# Fitting an antibody to a mixed surface on DUF6881

The site on this DUF6881 domain-containing protein from Oscillibacter poses a problem of mixed chemistry. Methionines, valines and leucines lie among glutamines and acidic residues, so a binder has to cover greasy patches without stranding the polar groups beside them.

Target: MRYYMIQWQPEADDDPVRMYLELSDDGLTAYRRLEMYQNGIYAALEEPAPADLSTLTGEGERMILSASQFNEVWHQTRELPDGLMGLFF

Starting antibody Fv: VH: EVQLVESGGGLVQPGGSLRLSCAASEFDPLLDQESWVRQAPGKGLEWVSVIWTGGLTFYADSVKGRFTISRDNSKNTLYLQMNSLRAEDTGVYYCARERFGLLLYWGQGTLVTVSS VL: DIQMTQSPSSLSASVGDRVTITCQASQDIKYFLNWYQQKPGKAPKLLIFDASKLHTGVPSRFSASGSGTDFTFTISSLQPEDIATYYCHQNNKYPWTFGQGTRLEIK

Numbering runs sequentially along each chain, and binder residues are labelled heavy or light. Every structure and outcome here is a computational prediction, with no assay behind it. Each mutant is built on, and compared with, the best design so far: the parent.

## 1. Heavy W52I + T53W

Heavy Trp52 rests on target Val17, Arg18 and Met36, while heavy Thr53 makes a backbone hydrogen bond to target Gln7. Applied to the starting design, the pair is predicted to favor binding and becomes the parent.

Ile52 only grazes the target, but Trp53 spreads over target Met5, Gln7, Glu61, Arg62 and Met63. That broad new contact plausibly outweighs the loss next door.

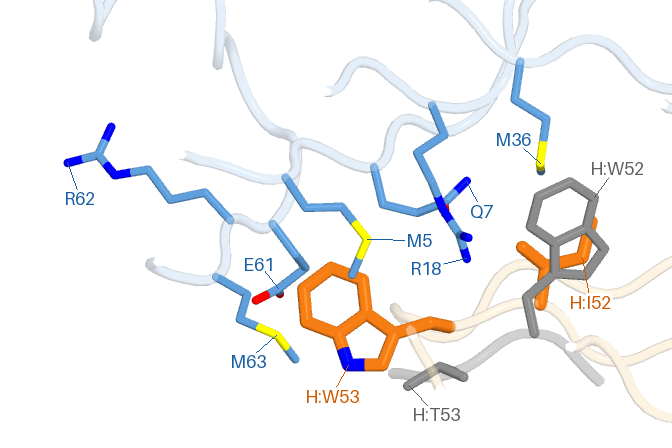
Heavy W52I + T53W near target Met5, Gln7, Met36 and Met63, with old side chains gray, new ones orange and target residues blue. Each close-up shows one of several predicted models, with close polar atoms joined by dashes; the text follows the consensus of the predictions, so the two can differ.

## 2. Heavy P29S + L30Y

Heavy Pro29 brushes target Met5 and Arg18. Heavy Leu30 nestles against target Met5, Leu65, Gln69 and Val73, with backbone hydrogen bonds to Arg18 and Tyr20. The modelled effect is strongly affinity-reducing.

Tyr30 loses the Met5 contact and the Arg18 bond. The ring may fit poorly, and removing proline may loosen the loop.

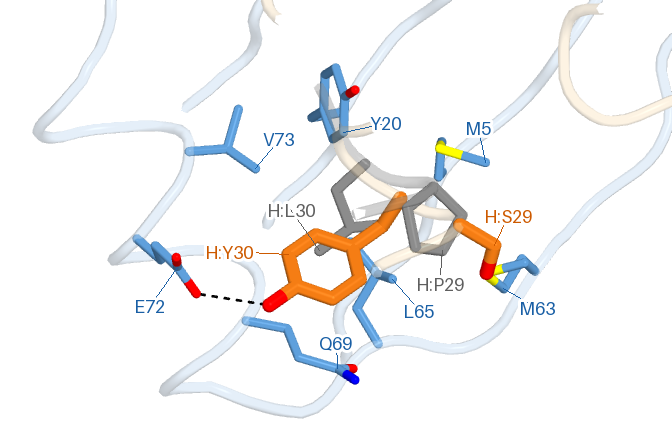
Heavy P29S + L30Y near target Met5, Tyr20, Leu65 and Val73.

## 3. Heavy L30F + L102E

This mutant replaces the same well-packed heavy Leu30, plus heavy Leu102, which skims target Leu84. The mutations render the binder far less potent in the prediction.

No reliable bound arrangement emerges. A second aromatic at heavy 30 suggests a shape mismatch, although placing a charge near a target leucine could also be costly.

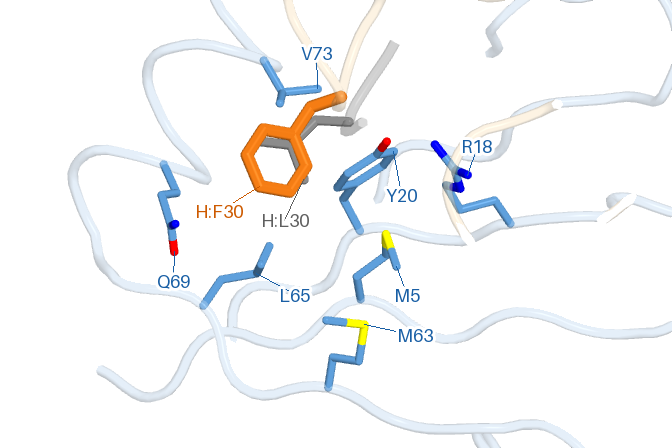
Heavy L30F near target Met5, Leu65, Gln69 and Val73.

## 4. Heavy R99S + G101N

Heavy Arg99 hydrogen-bonds to target Gln76 and leans on Phe89; heavy Gly101 lies lightly against target Asn39 and Gly40. Applied to the parent, the pair is predicted to disfavor binding sharply.

The complex is too uncertain to read. Serine lacks arginine's reach, and asparagine may crowd a spot suited to glycine.

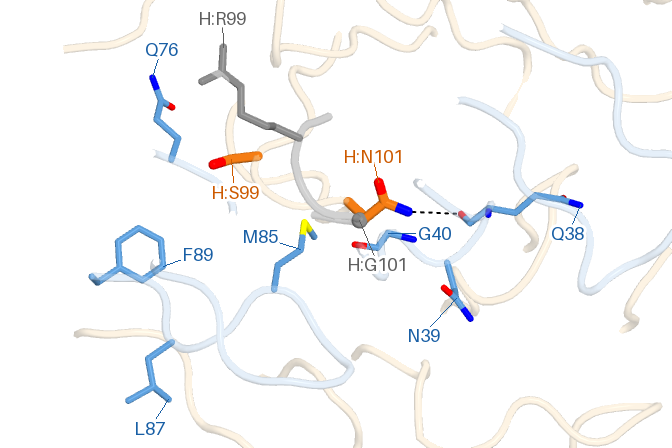
Heavy R99S + G101N near target Asn39, Gly40, Gln76 and Phe89.

## 5. Heavy L56W + G101T

Heavy Leu56 covers target Gln9, Pro10 and Val17, and heavy Gly101 again borders target Asn39 and Gly40. The computed verdict is strongly affinity-reducing.

Again there is no trustworthy placement. Glycine may provide clearance or a backbone bend that threonine cannot, though the bulky Trp56 is also a suspect.

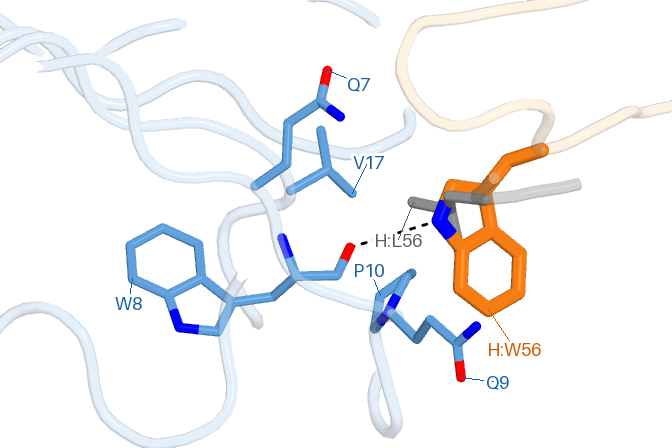
Heavy L56W near target Gln9, Pro10 and Val17.

## 6. Heavy I52Y + light N92E

Heavy Ile52 grazes target Gln7, Arg18 and Met36, and light Asn92 grazes target Gln38 and Asn39. The mutations render the binder more potent in the model, giving a new parent.

Tyr52 settles onto target Gln7, Val17 and Met36, and heavy Trp53 gains a backbone hydrogen bond to Gln7. Glu92 makes little contact, so refilling heavy 52 with a ring is the likelier explanation.

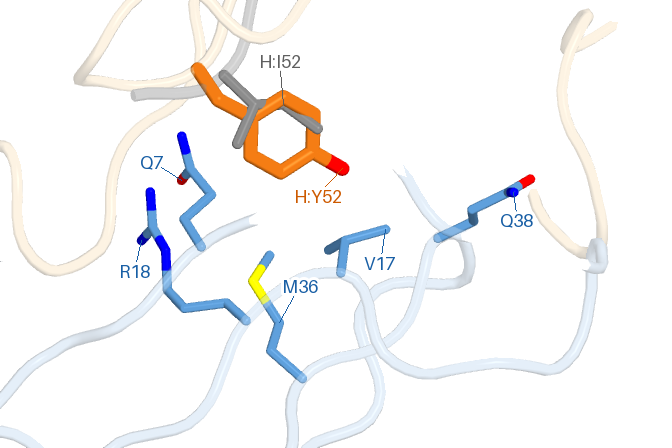
Heavy I52Y near target Gln7, Val17 and Met36.

## 7. Heavy L31I + W53F + light H55Q

Heavy Leu31 touches target Val73, heavy Trp53 spans target Met5 and Glu61 through Met63, and light His55 has no lasting contact. Together, the mutations are predicted to be roughly binding-neutral, so the parent stays.

Ile31 touches target Val73 and Gln76. Phe53 keeps Met63 and the Gln7 bond but gives up the rest. A smaller ring seems tolerable, unless the other mutations mask its cost.

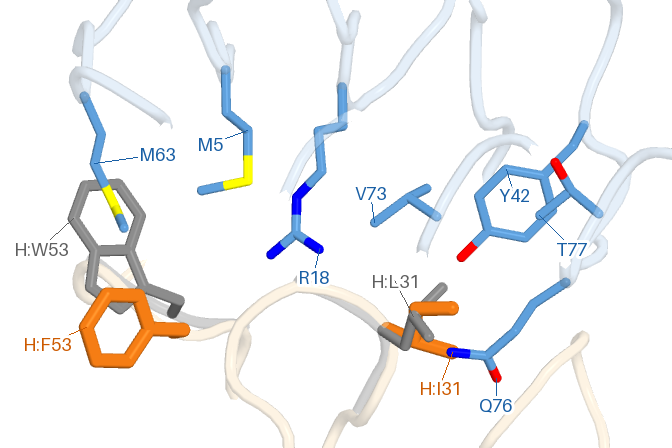
Heavy L31I + W53F near target Met5, Met63, Val73 and Gln76.

## 8. Heavy L31D + light Y31L

Heavy Leu31 sits on target Val73, while light Tyr31 makes no steady contact. The predicted effect is heavily affinity-reducing.

Asp31 hardly reaches the target, and light Leu31 adds no contact. A short carboxylate is probably a poor cover for valine.

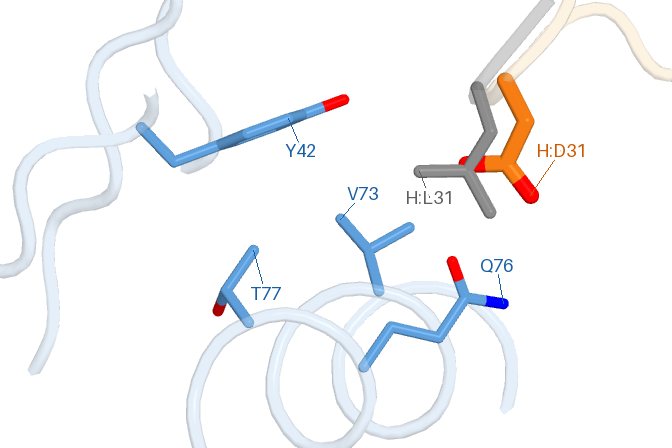
Heavy L31D near target Val73 and Gln76.

## 9. Heavy Y52T + light E92S

Heavy Tyr52 lies across target Gln7, Val17 and Met36; light Glu92 just reaches target Asn39. The pair renders the binder much less potent, by the calculation.

No dependable complex forms. Threonine may be too small and polar for a patch that accommodates tryptophan, isoleucine and tyrosine, though the light mutation could contribute.

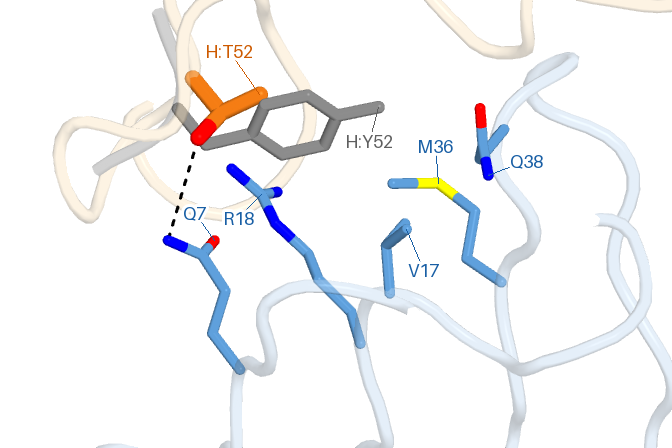
Heavy Y52T near target Gln7, Val17 and Met36.

## 10. Heavy L104F + light K93N

Heavy Leu104 has no persistent contact in this parent, and light Lys93 lies against target Asp13. The combination is computed to be about binding-neutral and is not kept.

Phe104 reaches target Leu87 and Phe88, and Asn93 still touches Asp13. Heavy Pro29, Tyr52 and Trp53 each shed a contact, so gains and losses may cancel.

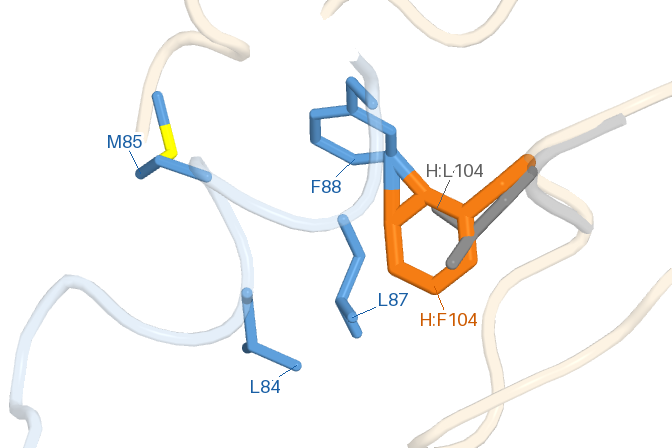
Heavy L104F near target Leu87 and Phe88.

## 11. Heavy F58S + Y105L

Heavy Phe58 packs against target Pro10, and heavy Tyr105 skims target Phe89. The modelled result is affinity-reducing.

Neither replacement holds a contact. Aromatic faces pair well with proline rings, so losing that pairing is a plausible cause.

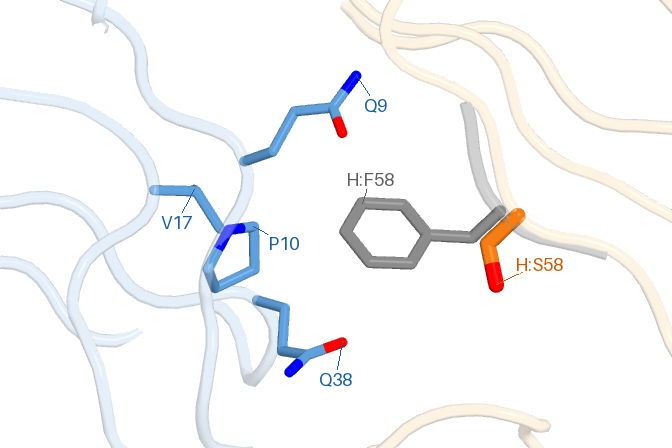
Heavy F58S near target Pro10.

## 12. Heavy R99W + Y105M

Heavy Arg99 hydrogen-bonds to target Gln76, with heavy Tyr105 at the edge of target Phe89. These mutations are expected to render the binder far less potent.

Trp99 trades the bond for packing against target Leu80, Met85 and Phe88, while Met105 makes no steady contact. The added hydrophobic contact does not rescue the mutant, and the contacts alone leave the size of the drop unexplained.

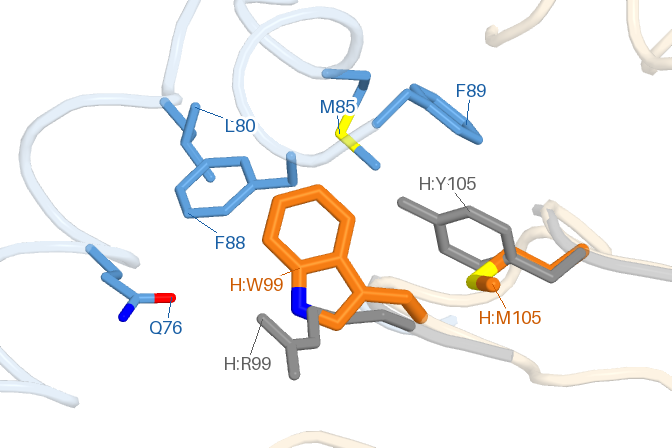
Heavy R99W + Y105M near target Gln76, Leu80, Met85 and Phe88.

## 13. Heavy L31Y + R99Y

Heavy Leu31 meets target Val73, and heavy Arg99 bonds to target Gln76. Applied to the parent, the two tyrosines strongly disfavor predicted binding.

Tyr31 packs along target Glu72, Val73 and Gln76 and takes over the hydrogen bond; Tyr99 finds target Phe88. These attractive contacts do not explain the result. With small and aromatic replacements both faring badly, arginine may help shape its loop.

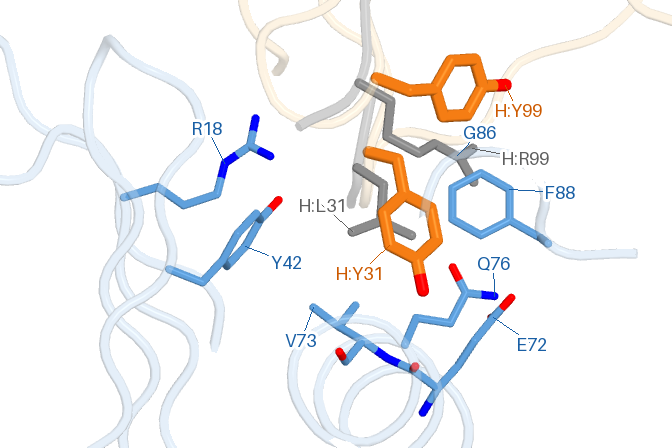
Heavy L31Y + R99Y near target Glu72, Val73, Gln76 and Phe88.

## 14. Heavy Y52S + G101Y

Heavy Tyr52 covers target Gln7, Val17 and Met36, while heavy Gly101 sits beside target Asn39 and Gly40. The computed effect is severely affinity-reducing.

The binder has no convincing placement. Either a gap at heavy 52 or crowding at heavy 101 would fit the earlier mutants.

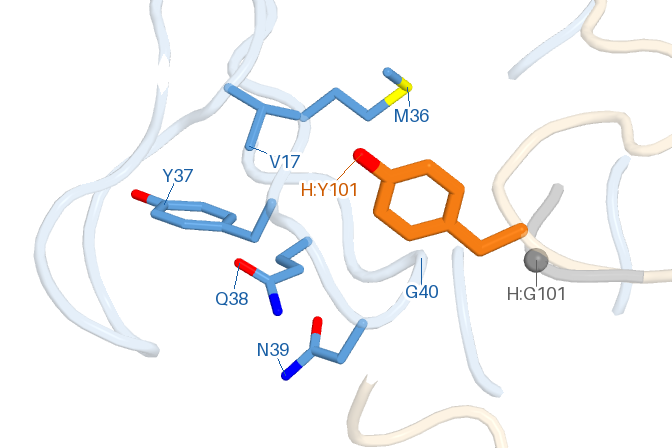
Heavy G101Y near target Gln38, Asn39 and Gly40.

## 15. Heavy G55W + light N91K + E92R

Heavy Gly55 has no stable contact. Light Asn91 hydrogen-bonds to the backbone of target Asn39, which light Glu92 only brushes. The trio renders the binder more potent in the prediction and is carried forward.

Trp55 lies against target Glu61 and makes a backbone hydrogen bond with it. Arg92 forms a salt bridge with target Asp14, while Lys91 gives up the Asn39 bond. Added packing and better charge matching could both help. Heavy Arg99 loses its Gln76 bond too, so that bond appears dispensable.

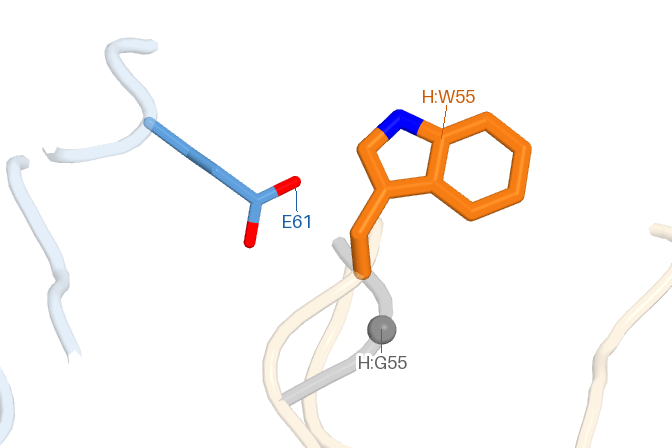
Heavy G55W beside target Glu61.

## What this target wants

Mutant 15 is the best design overall, with a confidently modelled interface and far better predicted binding than the start. Its net mutations are heavy W52Y + T53W + G55W and light N91K + N92R.

Final design: VH: EVQLVESGGGLVQPGGSLRLSCAASEFDPLLDQESWVRQAPGKGLEWVSVIYWGWLTFYADSVKGRFTISRDNSKNTLYLQMNSLRAEDTGVYYCARERFGLLLYWGQGTLVTVSS VL: DIQMTQSPSSLSASVGDRVTITCQASQDIKYFLNWYQQKPGKAPKLLIFDASKLHTGVPSRFSASGSGTDFTFTISSLQPEDIATYYCHQKRKYPWTFGQGTRLEIK

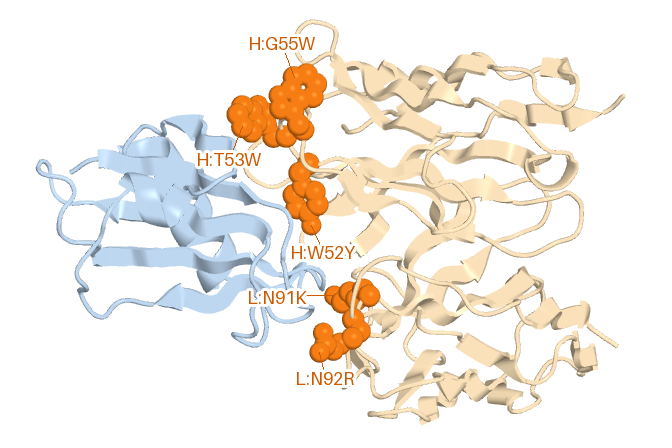
The final complex, with the target pale blue, the binder pale orange and side chains that differ from the start as orange spheres.

No mutation was tested alone, so individual preferences are inferences. The predictions favor aliphatic side chains at heavy 30 and 31, against target Leu65 and Val73. They favor aromatics at heavy 52 over target Val17 and Met36, heavy 53 over Met63, heavy 55 beside Glu61 and heavy 58 on Pro10. Heavy Leu56 and Phe100 and light Phe32 supply further packing.

On the polar side, the favored design sets light Arg92 and Lys93 against target Asp14 and Asp13, although Asn93 appears tolerable. Light Tyr94 and Trp96 hydrogen-bond to target Gln38.

The predictions argue for keeping heavy Arg99 and Gly101, and for avoiding rings at heavy 30, aspartate or tyrosine at heavy 31, and small polar residues at heavy 52 and 58. Extra hydrophobic contact around target Phe88 brings no predicted gain in the combinations tried.